# Mutating a nanobody against a Klebsiella pneumoniae glycosyltransferase

The binder, a 126-residue nanobody, covers a largely hydrophobic surface of a Klebsiella pneumoniae glycosyltransferase, made up of strands, adjoining helices and loops, with charged residues at its margins. All structures and changes in binding are computed estimates that no experiment has tested.

Target sequence: MPFDIKFFIFVGYDFLRIGLKFILNGIAHCDKKSLENITLLIISRDNPDEYIKQAKKIGIYDICFFLGEIKDVSPYFNISDFAFLMSDYEPFGLVGIEAMASGNILLSTGVDGIADYLIDGENGYITPRTSEHVTHVVTQCLNLEVDVKNNMLINAYNTAQSYAWDKIALEYSEVISKYKKEYCK

Starting binder sequence: QVQLVESGGGLVQAGGSLRLSCAASGNFGVVALVGWYRQTPGSQRELVATILYADGSYAGNTNYVDSVKGRFTISGDNAKNTVYLQMSSLKPEDTAVYYCNLRSAGYSDSGRYNYWGQGTQVTVSS

Predicted structure:
């Protein structure tokens, strides 16, 4: 097998709310061979310095890409396999829908608005806000059989399509806004 | 279509240095992961180093396997659309065919394209 690097993506602001600390610690506890197959993309307008320092201290900075603010996140979702949304509150959860529409399996607490569409084990995974649960779900993701992963992706895509049709009717269109910043407020 | 051409391989004595080049042609969009892999006969390809291309440039942080940390450096030249692997303090166990890989956003089973070069031989004599 030529290579099998899996992309995990984190998009949003308020690193504490979205749980980046738990994500970094959880990934760092994966075994060494797993870490060689992980790339983490981190897109946020937040100041990353504390988290860069954390990533260096726990030995995973080399696999973490702190990309700053990106106006068009679609290509980054498109290259990614799994998307984190580990919020302790999330009124809308629209970034999760965008991730699903772009071929990502959503890894999320499933709180608030996310609970309307995330179904554990069918179109993503419910992941409590602890490093141990992050380690477990990441390991599970790296070991997904191709057929299981493809079924989850189909389910995630169908979920996102249903949700997008509702949103088109509400003048909350991606065509008008074109931005991640609308769903990060 | 993206094409990758590796160069810079050859025969070198232990302790020596080589610089591999991976020239990319074609348009791979705004994000891609470029990596060097190596393979010895009878083994699977193994990762050596990766660098991310994002938002019009190669990012500063890079990934290396433990066996090459401190000896190999991956870097990118935006103007030439070329990724380099600077190999220093070479050991006989670094002998392998070195392959460049580019993973881009786009179509595929997982929504990604994978492109491979044809490889370049590195031989480190004792």
């Amino acid at each position: 097998m030529p290579f099998d690097i899996k992309f995990f993506i984190f998009v949003g602001y308020d690193f504490l709310r979205i749980g980046l600390k738990f994500i970094l610690n959880g990934i760092a506890h994966c075994d060494k061979k797993s870490l060689e197959n992980i790339t983490l993309l981190i897109i946020s307008r937040d100041n990353p310095d504390e988290y860069i320092k954390q990533a260096k201290k726990i030995g995973i900075y080399d696999i973490c890409f702190f990309l700053g603010e990106i106006k068009d996140v679609s290509p980054y979702f498109n290259i990614s396999d799994f998307a984190f949304l580990m919020s302790d509150y999330e009124p809308f959860g629209l970034v999760g829908i965008e991730a699903m529409a772009s071929g990502n399996i959503l890894l999320s607490t499933g709180v608030d608005g996310i609970a309307d569409y995330l179904i554990d084990g069918e179109n993503g995974y419910i992941t409590p806000r602890t490093s141990e649960h992050v380690t477990h779900v990441v390991t599970q993701c790296l070991n997904l059989e191709v057929d299981v992963k493809n079924n989850m992706l189909i389910n995630a895509y169908n979920t996102a399509q249903s949700y997008a049709w509702d949103k088109i009717a509400l003048e909350y269109s991606e065509v008008i806004s074109k931005y991640k910043k609308e769903y990060c407020k | 279509q993206v094409q990758l051409v590796e160069s810079g391989g050859g025969l070198v004595q232990a302790g020596g240095s080589l610089r591999l080049s991976c020239a990319a042609s074609g348009n791979f969009g705004v994000v891609a992961l470029v990596g060097w892999y190596r393979q010895t006969p009878g083994s699977q390809r193994e990762l050596v180093a990766t660098i991310l291309y994002a938002d019009g440039s190669y990012a500063g942080n890079t990934n290396y396997v433990d066996s090459v940390k401190g000896r190999f450096t991956i870097s990118g030249d935006n103007a030439k659309n070329t990724v380099y692997l600077q190999m220093s303090s070479l050991k006989p166990e670094d002998t392998a065919v070195y392959y460049c890989n580019l993973r881009s956003a786009g179509y595929s089973d997982s929504g990604r394209y994978n492109y491979w070069g044809q490889g370049t031989q590195v031989t480190v004599s004792s």

Numbering runs sequentially along each chain and follows no antibody scheme. Each design mutates the best design so far, initially the starting binder, and is compared with it. Residues belong to the binder unless assigned to the target.

## A54→V, R103→L and S104→A

A54 in CDR2 rests on target Y76. In CDR3, S104 grazes target I79, while R103 packs on target F3 and F7, hydrogen-bonds to the backbone of target I5 and I79, and forms a salt bridge with target D81.

The variant is predicted to perform far worse, and its placement is uncertain. Leucine cannot make arginine's polar side-chain contacts, which may contribute.

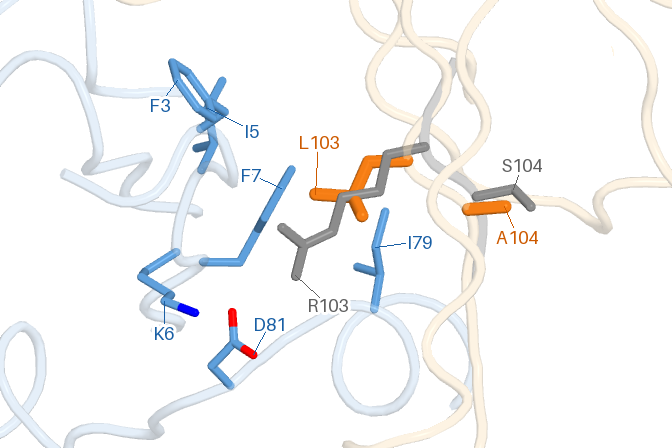
R103→L and S104→A near target I5, F7, I79 and D81, with old side chains gray, new ones orange and target residues blue. Dashes in these pictures mark polar contacts in a single prediction; the description keeps to bonds found in a majority of the models.

## A54→I and R112→F

A54 touches target Y76, and R112 in CDR3 lies against target D81 while hydrogen-bonding to the backbone of target N78 and S80.

Predicted binding appears diminished, and no reliable pose emerges. Phenylalanine offers this polar site no side-chain donors, and isoleucine may crowd alanine's space.

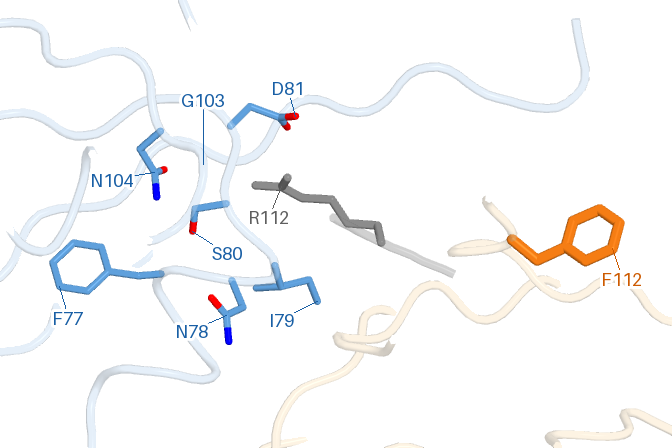
R112→F, overlaid on the earlier pose, near target N78, S80 and D81.

## V31→L, D55→S and R112→K

V31 in CDR1 sits against target P75, Y76 and I79. D55 in CDR2 makes a backbone hydrogen bond with target Y76, and R112 bonds to target N78 and S80.

Predicted affinity falls sharply, leaving the new contacts unresolved. Lysine keeps the charge but has less hydrogen-bonding reach than arginine, and leucine may fit the valine site poorly.

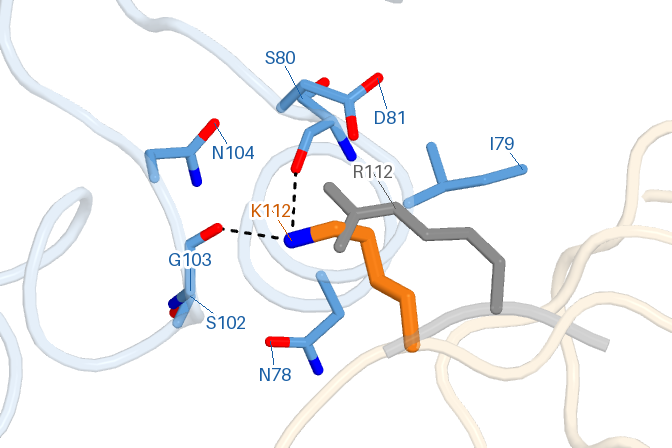
R112→K near target N78, S80 and D81.

## L52→I and R112→T

L52 in CDR2 packs on the target's strand residues L41 and F65, while R112 reaches the backbone near target D81.

This variant performs far worse in the prediction and has no dependable pose. Threonine is probably too short to replace arginine, and isoleucine's earlier branch may disturb packing.

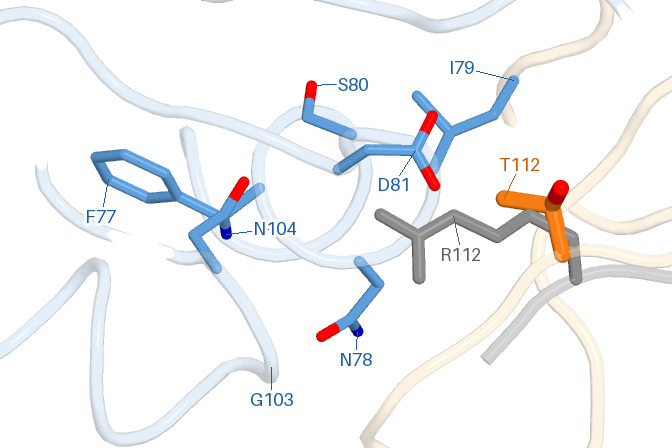
R112→T near target N78, S80 and D81.

## V30→D and S108→K

V30 in CDR1 touches target P75, whereas S108 in CDR3 has no persistent partner.

Modelled binding appears diminished. Neither new residue holds a contact, the pose shifts, and D55 loses its bond to target Y76. Aspartate plausibly suits the nonpolar proline ring less well than valine does. The starting binder remains the best design so far.

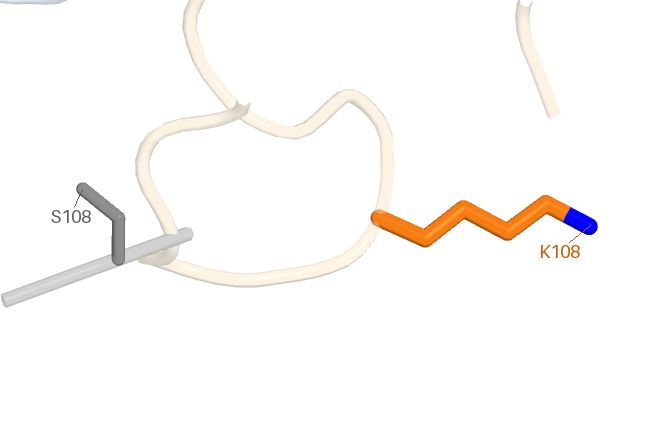
S108→K, with the old binder overlaid on the new pose and no target residue close enough to draw.

## A32→G and S104→A

A32 in CDR1 and S104 both only brush target I79.

Predicted affinity rises substantially, and both mutations are carried forward. The new residues still only brush target I79, so their contacts do not explain the gain. Smaller side chains might let the loops settle differently.

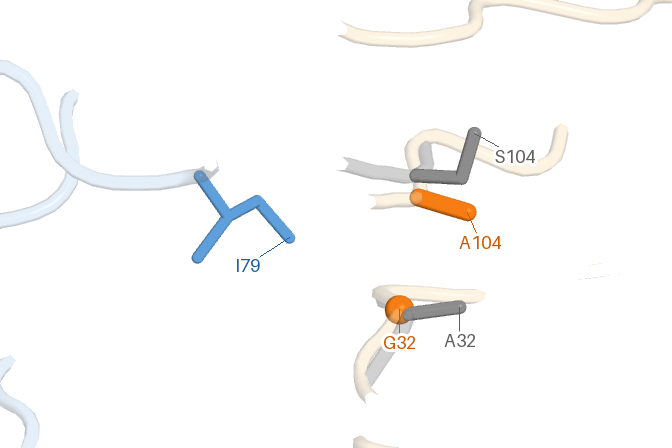
A32→G and S104→A beside target I79.

## V30→L, V31→T and G106→V

V30 touches target P75, and V31 packs on target P75, Y76 and I79. G106 in CDR3 makes a backbone hydrogen bond with target N78.

The variant is expected to perform far worse than the best design so far, and it cannot be placed reliably. Threonine brings a hydroxyl into a nonpolar contact, while valine may restrict a backbone that needs glycine.

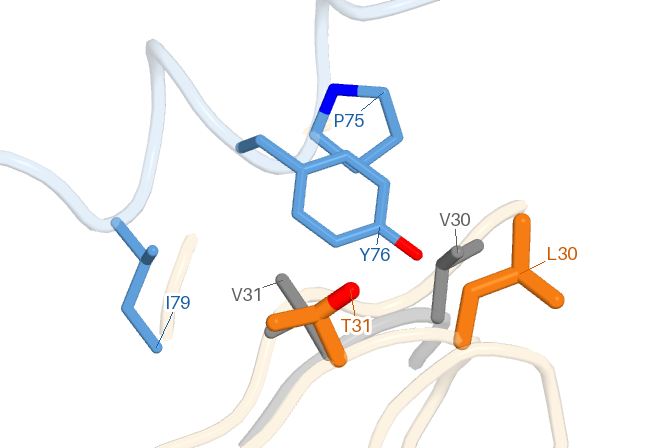
V30→L and V31→T, overlaid on the earlier pose, near target P75, Y76 and I79.

## A59→K, Y107→M and S108→D

In the best design so far, A59 in CDR2 has no lasting contact. In CDR3, Y107 lies on target D72 and P75, and S108 makes a backbone hydrogen bond with target N78.

Predicted binding appears enhanced, and all three mutations are retained. K59 packs on target F65, presumably through its aliphatic stem, while M107 disengages and D108 only grazes target N78. D55, N63 and A105 gain contacts with target I70, I63 and P75, respectively, although G106 loses its bond to target N78. The added packing may outweigh the lost contacts.

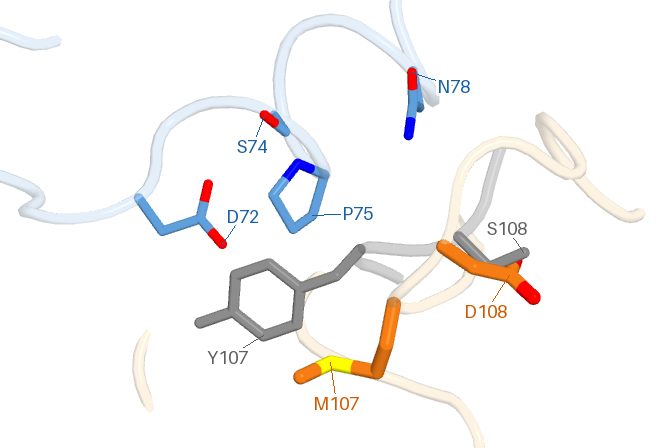
Y107→M and S108→D near target D72, P75 and N78.

## L33→H, G106→D and R112→S

L33 in CDR1 packs on target I5 and F7, and G106 lightly touches target P75 and N78. R112 now bonds to the backbone of target I79 and S80 and pairs with target D81, close to the like-charged target K149.

Computed affinity falls steeply, with no trustworthy pose. Serine forfeits the salt bridge, and histidine makes a hydrophobic contact more polar; either could be costly.

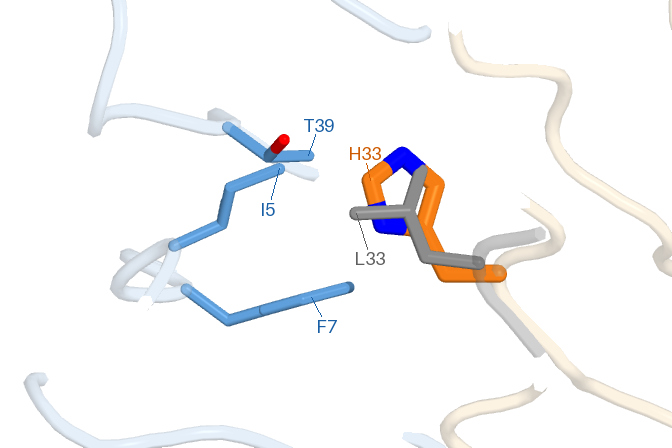
L33→H near target I5, F7 and T39.

## V31→S, L52→R and R103→T

V31 rests on target P75, Y76 and I79, and L52 on target F65. R103 contacts target I5, F7 and D81.

Against the target, the variant is predicted to perform far worse, and its contacts are undetermined. Two hydrophobic side chains become polar or charged, and threonine may not span the distance that arginine does.

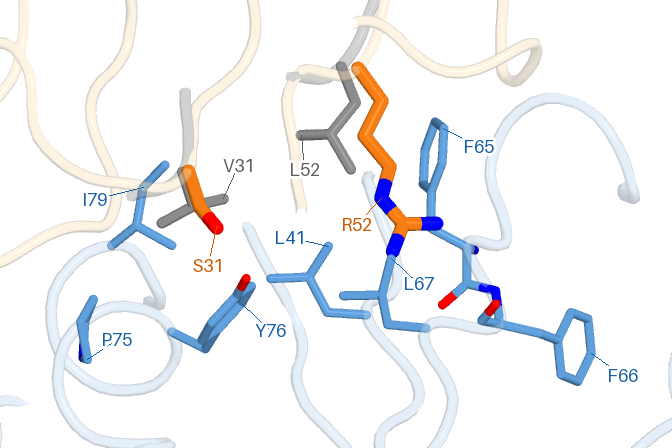
L52→R and V31→S, overlaid on the earlier pose, near target F65, P75, Y76 and I79.

## A54→G and R103→G

A54 now touches target L67, while R103 bonds to the target I5 backbone, packs on target F7 and pairs with target D81.

Modelled binding appears greatly diminished, and no credible pose results. Removing both side chains probably costs packing and loosens the loops.

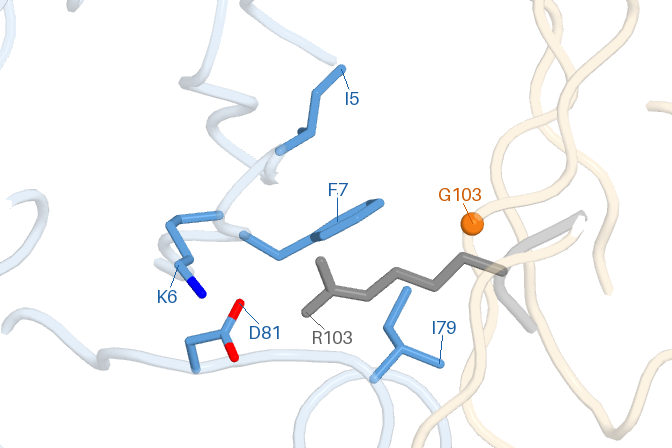
R103→G near target I5, F7 and D81.

## V31→A and A54→D

V31 lies against target P75, Y76 and I79, and A54 against target L67.

Expected affinity drops sharply, and the binder's position is unclear. Alanine may underfill the valine site, while aspartate would place a charge beside a leucine.

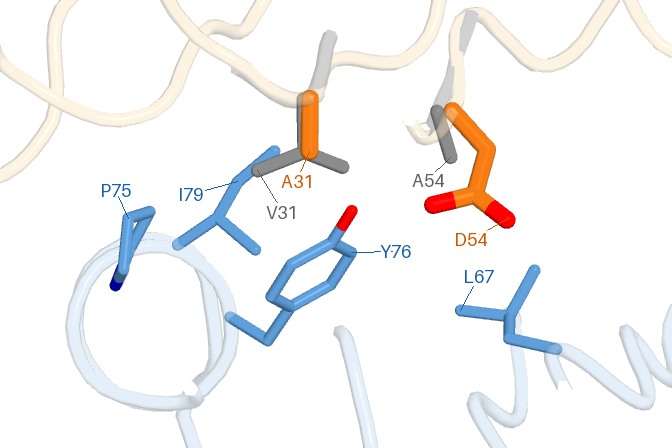
V31→A and A54→D, overlaid on the earlier pose, near target L67, P75, Y76 and I79.

## V31→I, L52→Y and D108→K

V31 packs on target P75, Y76 and I79, L52 meets target F65, and D108 skims target N78.

The variant performs far worse in the model, without a reliable placement. Both packing residues grow, so crowding is plausible, though the charge reversal may also matter.

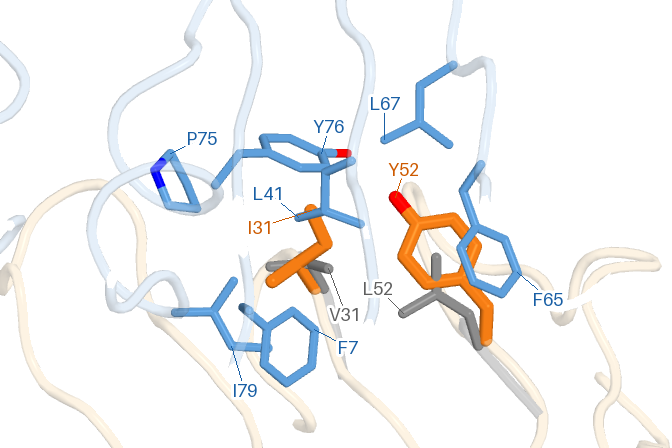
V31→I and L52→Y, overlaid on the earlier pose, near target F65, P75, Y76 and I79.

## V31→G and G32→L

V31 contacts target P75, Y76 and I79, and its neighbour G32 just reaches target I79.

Predicted binding appears much weaker, and the pose is unresolved. Moving bulk one position along CDR1 probably empties a useful site and may crowd the next.

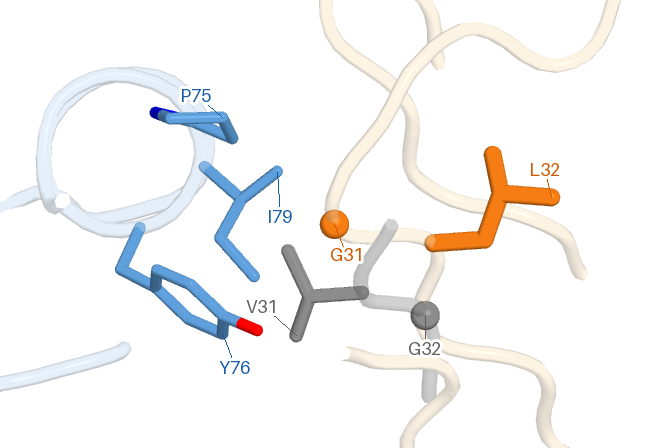
V31→G and G32→L near target P75, Y76 and I79.

## R103→Q and D108→S

R103 bonds to the target I5 backbone, packs on target F7 and forms a salt bridge with target D81. D108, here returned to the original serine, skims target N78.

Predicted affinity rises, and both mutations are kept. Q103 preserves the hydrogen bond and packing without the salt bridge, suggesting that reach and a hydrogen-bond donor matter more here than charge. S108 has no stable partner, S110 gains a backbone hydrogen bond with target N78, and R112 loses its bond to target S80. Neither mutation can be credited alone.

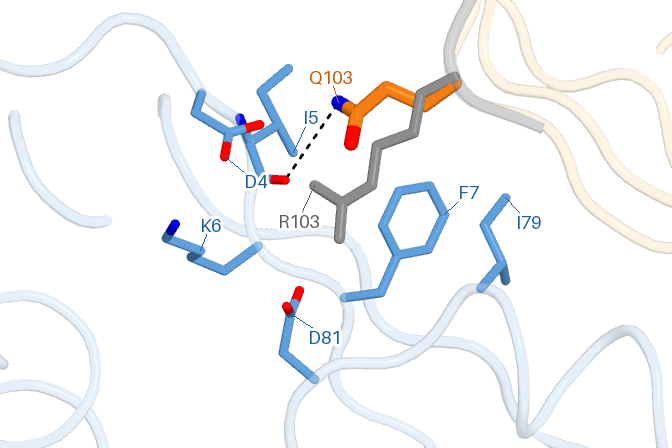
R103→Q near target I5, F7 and D81.

## T50→Q and L52→G

In CDR2, T50 lightly contacts target I5, and L52 packs on target F65.

The variant is predicted to perform far worse than the best design so far and yields no convincing pose. Glycine likely leaves a gap over target F65, and glutamine may be too large for its position.

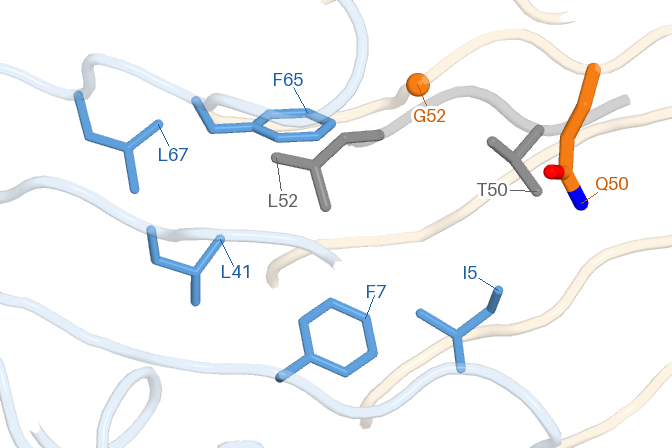
T50→Q and L52→G near target I5, F7 and F65.

## What the predictions favor

The best design overall carries A32→G, A59→K, R103→Q, S104→A and Y107→M. It is predicted to bind far better than the starting binder, with a confidently modelled interface.

Final binder sequence: QVQLVESGGGLVQAGGSLRLSCAASGNFGVVGLVGWYRQTPGSQRELVATILYADGSYKGNTNYVDSVKGRFTISGDNAKNTVYLQMSSLKPEDTAVYYCNLQAAGMSDSGRYNYWGQGTQVTVSS

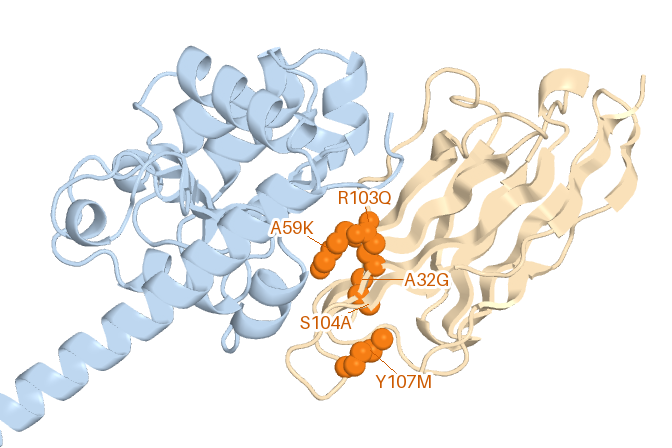
The final complex, with the target pale blue, the binder pale orange and side chains that differ from the start as orange spheres.

Because mutations always come in groups, preferences at single positions are inferences. The predictions favor closely fitted hydrophobic side chains: V30 and V31 on the target helix bearing P75, Y76 and I79, L33 on target I5 and F7, and L52, joined by K59, on target F65. Small residues at 32, 54 and 104 accompany the best results.

The favored polar contacts come from a long hydrogen-bond donor at 103, reaching the target I5 backbone, and arginine at 112, reaching target I79 and D81. The framework also contributes, although these positions are never varied: N61 bonds to the backbone of target Y61 and C64, D66 pairs with target K32, Y37 and W116 cover target F3, and L47 meets target I5.

Every design replacing V31, L52, A54 or R112 fares worse in the predictions. These results argue against resizing those side chains, putting polar groups into the CDR1 hydrophobic contacts, or giving position 103 a short or purely nonpolar residue.